User: The target is a tetracyclin repressor-like C-terminal group 31 domain-containing protein from Actinomycetes: MLDAVVERFSERERRNWEEIAVRSAPRTADELALAMTLFAHEATTTHRTLTLARYAILVESGTQPALRARLLATGAQVNEWFHVWLRLAGSDDPERHAPILMNHWTGVVLHELAIPDPAFDPSEQLKALVAAIVGERVGT

The starting binder is a nanobody: QVQLQESGGGLVQAGGSLRLSCAASGNPISNLAIGWYRQAPGKEREFVAAISRRGTLFYADSVKGRFTISRDNAKNTVYLQMNSLKPEDTAVYYCASLGEGYWGQGTQVTVSS

Structure prediction before any mutation:
């Protein structure tokens, strides 16, 4: 029963990411930072219940191998989409850059879910981080 | 329900300036992240500039240093100041509320040589 719920949740999460990715494919560092900001806003507002459920399932997966395996498969597909976006936005090493950005993004979202801030807007910090990673390449 | 209306488009010579306005109704502009997009005939819509809810500014590389986005909360309006215009800037310009997905109807900008 729990396995079936996790499967349906993982499939819905996958479709949600794909829908967002198709809406606005970033072509620059600023566009990528903007997209990540919008994802964080949606994850903590419009999709708050889904995001909370995702983190609850992640915590539970530590003791359930089948649940863990399914979450890893979904994460791998999302990671592949993010690598494409990073390359389009100007990254010369998406494999190194993706975990830096995604770990920071996850921390930002988790913190907002745990301690909501009515003025939540991570755009300045995301812009600075993306620029530091992909915006440094000026003919070096 | 958010409604957005663009204005300020027109014909301008290369090197000239133009200011576009995006007036919002149905929600305070301070609660919205607003973006400008443009679409030339036969091309896909492309990002131009955006301003977040807290005022963080984003620009496409092709317009950095020439275009400035700003917000006036009292007038419930976002502006796009376009300087040093080039023929390549010719397009229909749209404003959008990025999180909510509402779009204006567009305003034509034509830059002649």

Where do they meet?

Model: Mainly through the binder's CDR2, which lies against target helices carrying Leu34 and Ser123 and a loop around Asp121. The binder's framework and CDR3 add contacts. Numbering is sequential along each chain, not by an antibody scheme. Every structure and binding effect here is computed rather than measured.

User: Binder Leu57's backbone hydrogen-bonds to target Lys127, binder Phe58 rests on target Asp30, Ala33, Leu34, Ser123 and Lys127, and binder Gly99 grazes the surface. Can L57P+F58I+G99H out-bind the starting sequence?

Model: No, it is predicted to fall far short, with no reliable pose. Proline may distort the backbone, or isoleucine may cover too little surface, but their effects cannot be separated.

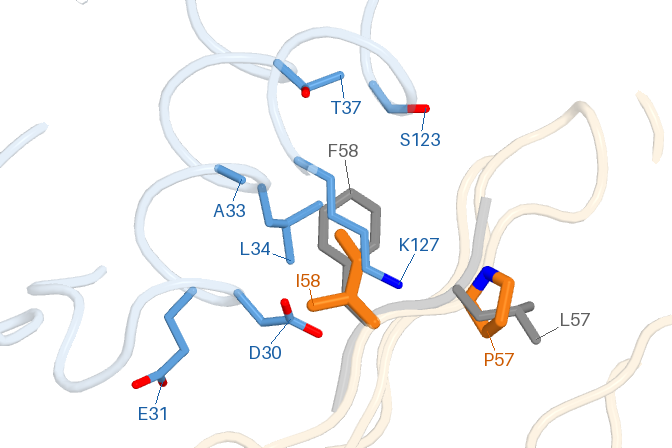
F58I and L57P are overlaid on the earlier pose, with old side chains gray, new ones orange and target residues, including Leu34 and Lys127, blue. Throughout, dashed lines are the polar contacts of just the one model drawn; the text follows the consensus of the predictions, so the two can differ.

User: Binder Thr56 touches and hydrogen-bonds to target Ser123. After T56S, how well does the design bind?

Model: Probably far less well, as no convincing complex is predicted. Serine keeps the hydroxyl, so threonine's methyl group may supply packing or orient the bond.

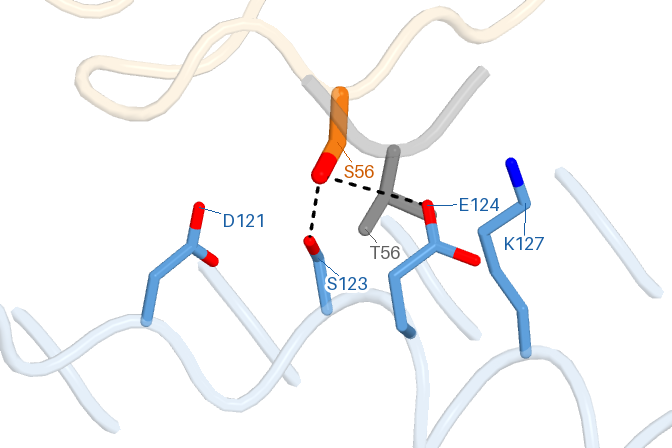
T56S is shown beside target Ser123 and Glu124.

User: Does F58G, removing the binder's ring from between target Leu34 and Lys127, tend to improve or spoil binding?

Model: It tends to spoil it badly in the predictions, leaving the placement uncertain. Glycine presumably leaves a gap where the ring bridges two helices.

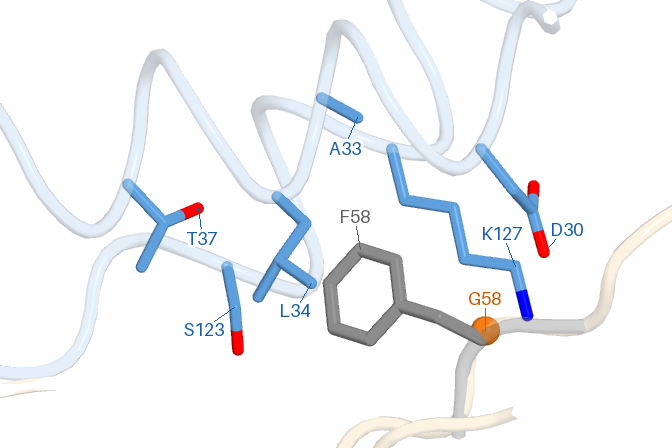
F58G is overlaid on the earlier pose near target Ala33, Leu34 and Lys127.

User: Indicate whether T56P, at the binder threonine bonded to target Ser123, raises, lowers or preserves binding.

Model: It lowers predicted binding sharply, and no dependable pose emerges. Proline lacks the hydroxyl and may also bend CDR2 unfavorably.

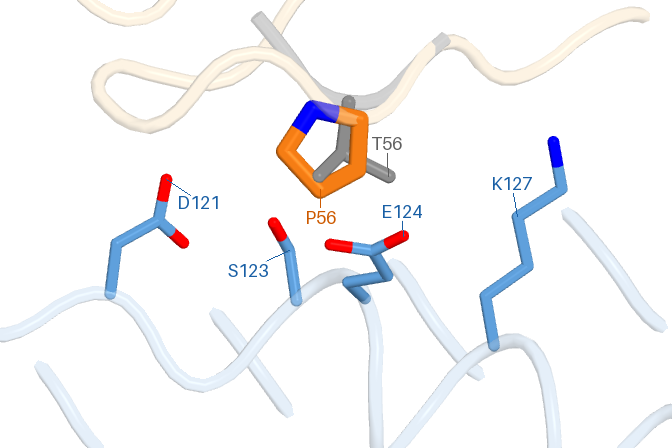
T56P is overlaid on the earlier pose near target Ser123 and Glu124.

User: Binder Ser52 hydrogen-bonds to target Asp121 and Ser123, binder Arg54 to target Ala119 and Asp121, and binder Leu98 touches target Leu34 and Leu38. Would S52E+R54N+L98I bind any differently?

Model: Yes, far more weakly by prediction, without a trustworthy pose. Glutamate beside target Asp121 could be repelled, though the other mutations may contribute.

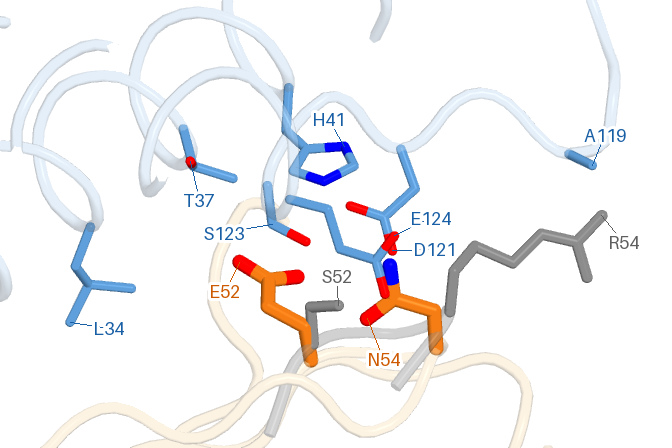
S52E and R54N are shown with target Ala119, Asp121 and Ser123.

User: Binder Leu57 meets target Lys127 through its backbone. Can L57T out-bind the starting sequence?

Model: Yes, it is predicted to, and this design becomes the parent sequence for further mutations. The same backbone bond remains, so the contacts do not explain the gain.

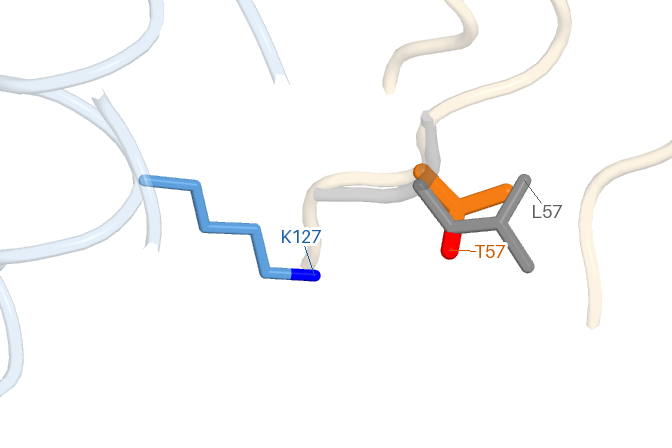
L57T is shown beside target Lys127.

User: The binder's own Ala33, in CDR1, makes no lasting contact. After A33I, how well does the design bind?

Model: Much better, the predictions suggest, so A33I joins L57T in the parent sequence. Isoleucine reaches target Leu38, plausibly burying hydrophobic surface that alanine cannot. Binder Arg53 also leaves target His41, hydrogen-bonding instead to the backbones of target Pro118 and Phe120 and, through its own backbone, to target Asp121.

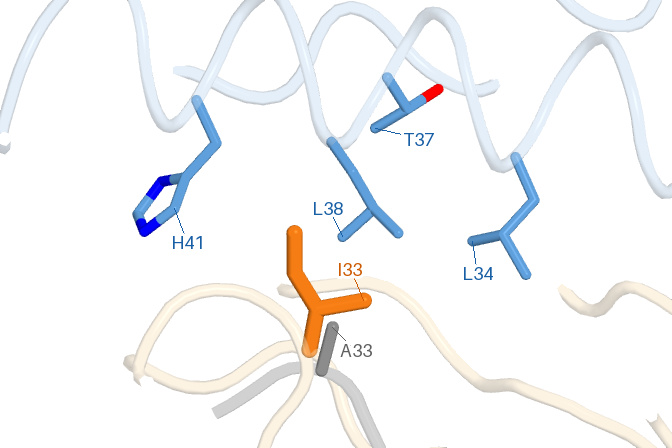
A33I is shown with target Leu34, Leu38 and His41.

User: Binder Phe58 still spans the target helices. Does F58I alone tend to improve or spoil binding?

Model: It is expected to spoil it severely, with no clear docking position. Hydrophobicity alone seems insufficient, probably because branched isoleucine cannot replace a broad, flat ring.

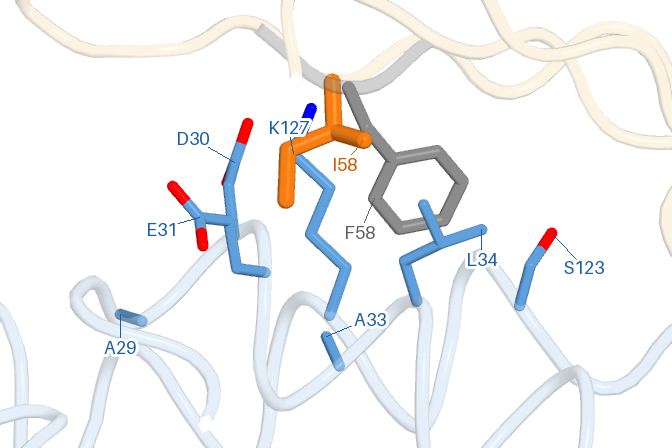
F58I is overlaid on the earlier pose near target Asp30, Leu34 and Lys127.

User: Binder Ala50 and Phe58 both touch target Leu34, while binder Arg53 holds the target loop. Indicate whether A50F+R53L+F58H raises, lowers or preserves binding.

Model: It greatly lowers computed binding, leaving no credible pose. Crowding by phenylalanine, loss of arginine's hydrogen bonds and histidine's smaller, more polar ring are all possible causes.

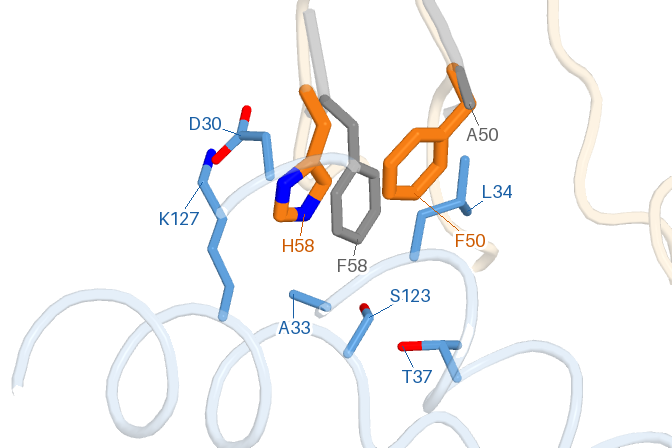
F58H and A50F are overlaid on the earlier pose near target Leu34 and Thr37.

User: Would A50D+R53K+F58I, altering those same contacts, bind differently from the parent sequence?

Model: Yes, it is modelled as far weaker, again without reliable placement. F58I is already damaging alone, so this says little about the other two.

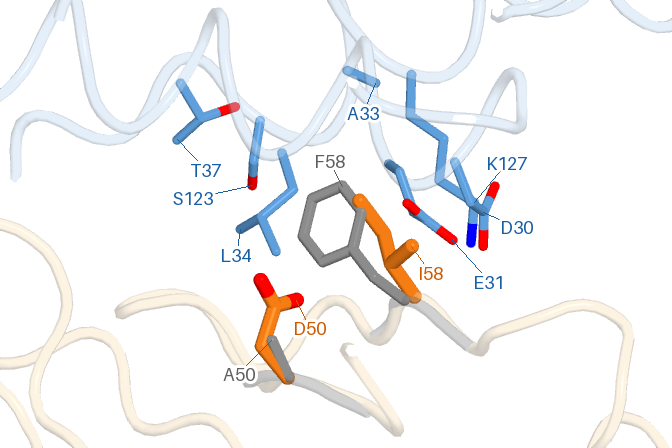
F58I and A50D are overlaid on the earlier pose near target Glu31 and Leu34.

User: Binder Ser52 bonds to target Asp121 and Ser123. Can S52D out-bind the parent sequence?

Model: No, it falls far short in the predictions, which settle on no firm pose. The likely trouble is a negative charge replacing a hydrogen-bond donor beside target Asp121.

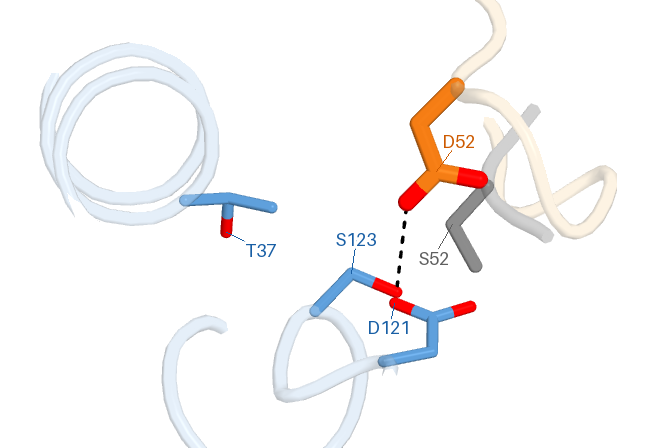
S52D is shown with target Asp121 and Ser123.

User: Binder Arg54 now forms a salt bridge with target Asp117 and touches target Ala119 and Asp121. Binder Gly99 and Glu100 only brush target His41. After R54K+G99Q+E100L, how well does the design bind?

Model: Probably better, by prediction, and all three enter the parent sequence. Binder Lys54 keeps the packing but trades the salt bridge for a hydrogen bond to target Ala119's backbone. Binder Gln99 makes only glancing contact, and Leu100 nothing persistent. Removing glutamate might suit this acidic site, but no single mutation can be credited.

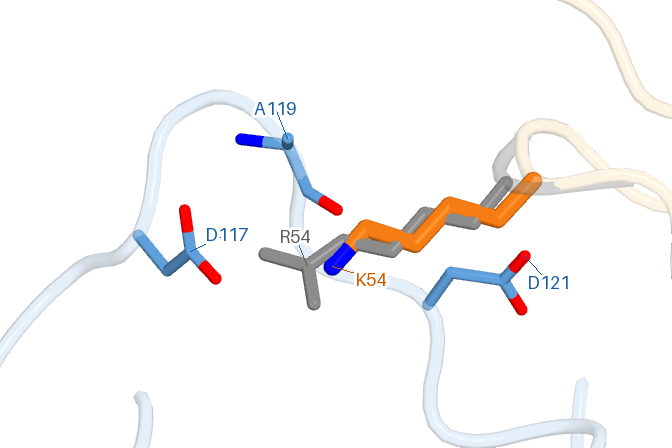
R54K is shown with target Asp117, Ala119 and Asp121.

User: Binder Arg53 bonds to the target loop, binder Leu98 covers target Leu34 and Leu38, and binder Gln99 skims target His41. Does R53L+L98A+Q99T tend to improve or spoil binding?

Model: It tends to spoil predicted binding heavily. The bonds to target Pro118 and Phe120 vanish, binder Ala98 misses target Leu34, and binder Lys64 loses its salt bridge to target Asp30. Binder Thr99 settles against target His41, apparently too little compensation.

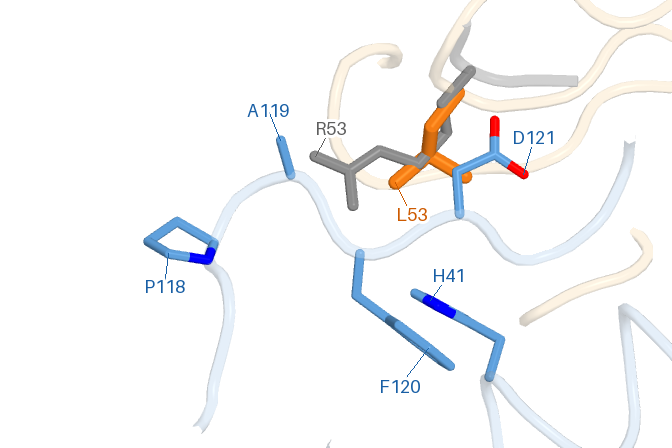
R53L is shown with target Pro118, Phe120 and Asp121.

User: Indicate whether S52N, at the binder serine linking target Asp121 and Ser123, raises, lowers or preserves binding.

Model: It lowers modelled binding steeply. Asparagine keeps only the bond to target Ser123, and binder Arg53 releases target Pro118 and Phe120. Against target His41, binder Gln99 gains packing while Ile33 loses it. Since even a neutral replacement fares poorly, size probably matters here.

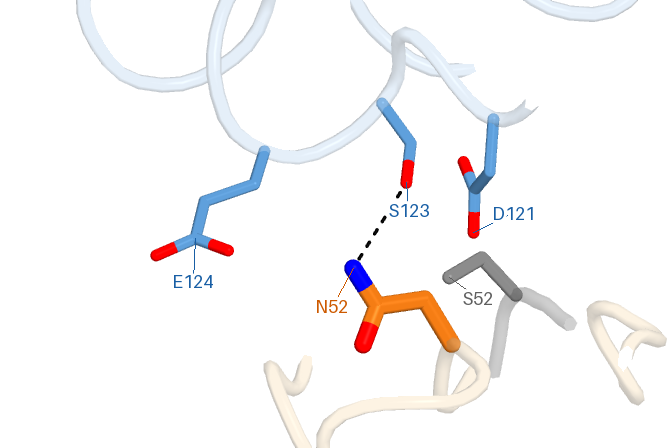
S52N is shown with target Asp121, Ser123 and Glu124.

User: Binder Gly55 grazes target Asp121, binder Thr56 contacts target Ser123 and Glu124, and binder Tyr59's backbone bonds to target Asp30. Would G55K+T56N+Y59R bind any differently?

Model: Yes, much more weakly, as computed. The hydrogen bonds at binder positions 56 and 59 survive, but the pose shifts. Binder Asn56 lacks the packing against target Ser123, binder Ile33 leaves target His41, and binder Lys64's salt bridge breaks. Together, the mutations may disturb how CDR2 sits.

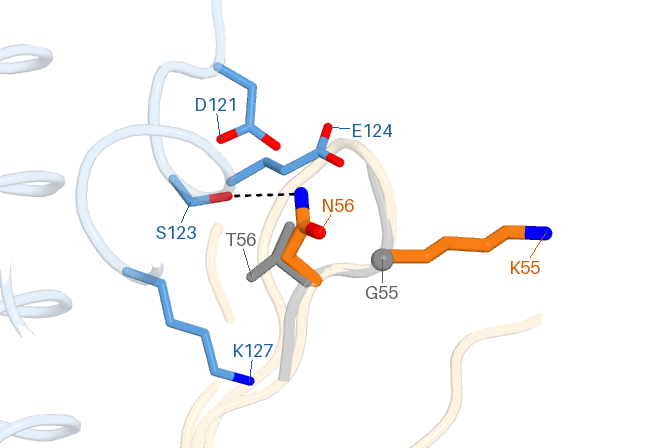
T56N and G55K are shown with target Asp121, Ser123 and Glu124.

User: Which design is best overall?

Model: The one carrying A33I+R54K+L57T+G99Q+E100L, predicted to bind far better than the start, with a confidently modelled interface: QVQLQESGGGLVQAGGSLRLSCAASGNPISNLIIGWYRQAPGKEREFVAAISRKGTTFYADSVKGRFTISRDNAKNTVYLQMNSLKPEDTAVYYCASLQLGYWGQGTQVTVSS

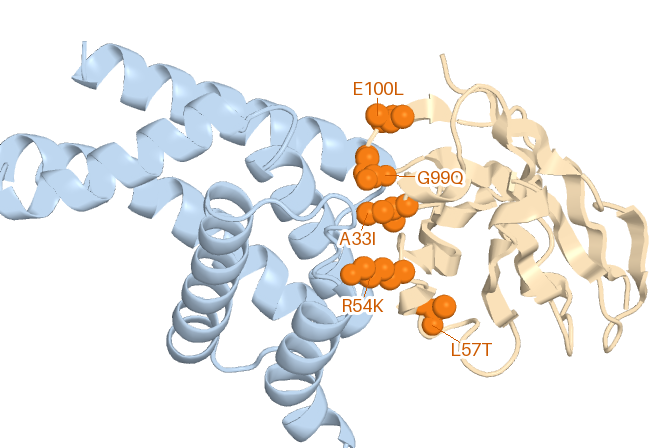
The final complex shows the target in pale blue and the binder in pale orange, with mutated side chains as orange spheres.

User: What does this target want from a binder?

Model: The predictions favor hydrophobic cover for target Leu34 and Leu38, supplied by binder Ile33, Phe47, Ala50, Leu98 and the aromatic ring of Phe58. Around target Asp121 and Ser123, they favor compact hydroxyl side chains, specifically binder Ser52 and Thr56. Long hydrogen-bond donors, binder Arg53 and Lys54, reach the target loop's backbone, although neither position is tested alone. Binder positions 57 and 59 bond through their backbones, with threonine preferred over leucine at 57.

On the binder, the predictions argue against acidic or larger residues at 52, serine or proline at 56, and removing the ring at 58.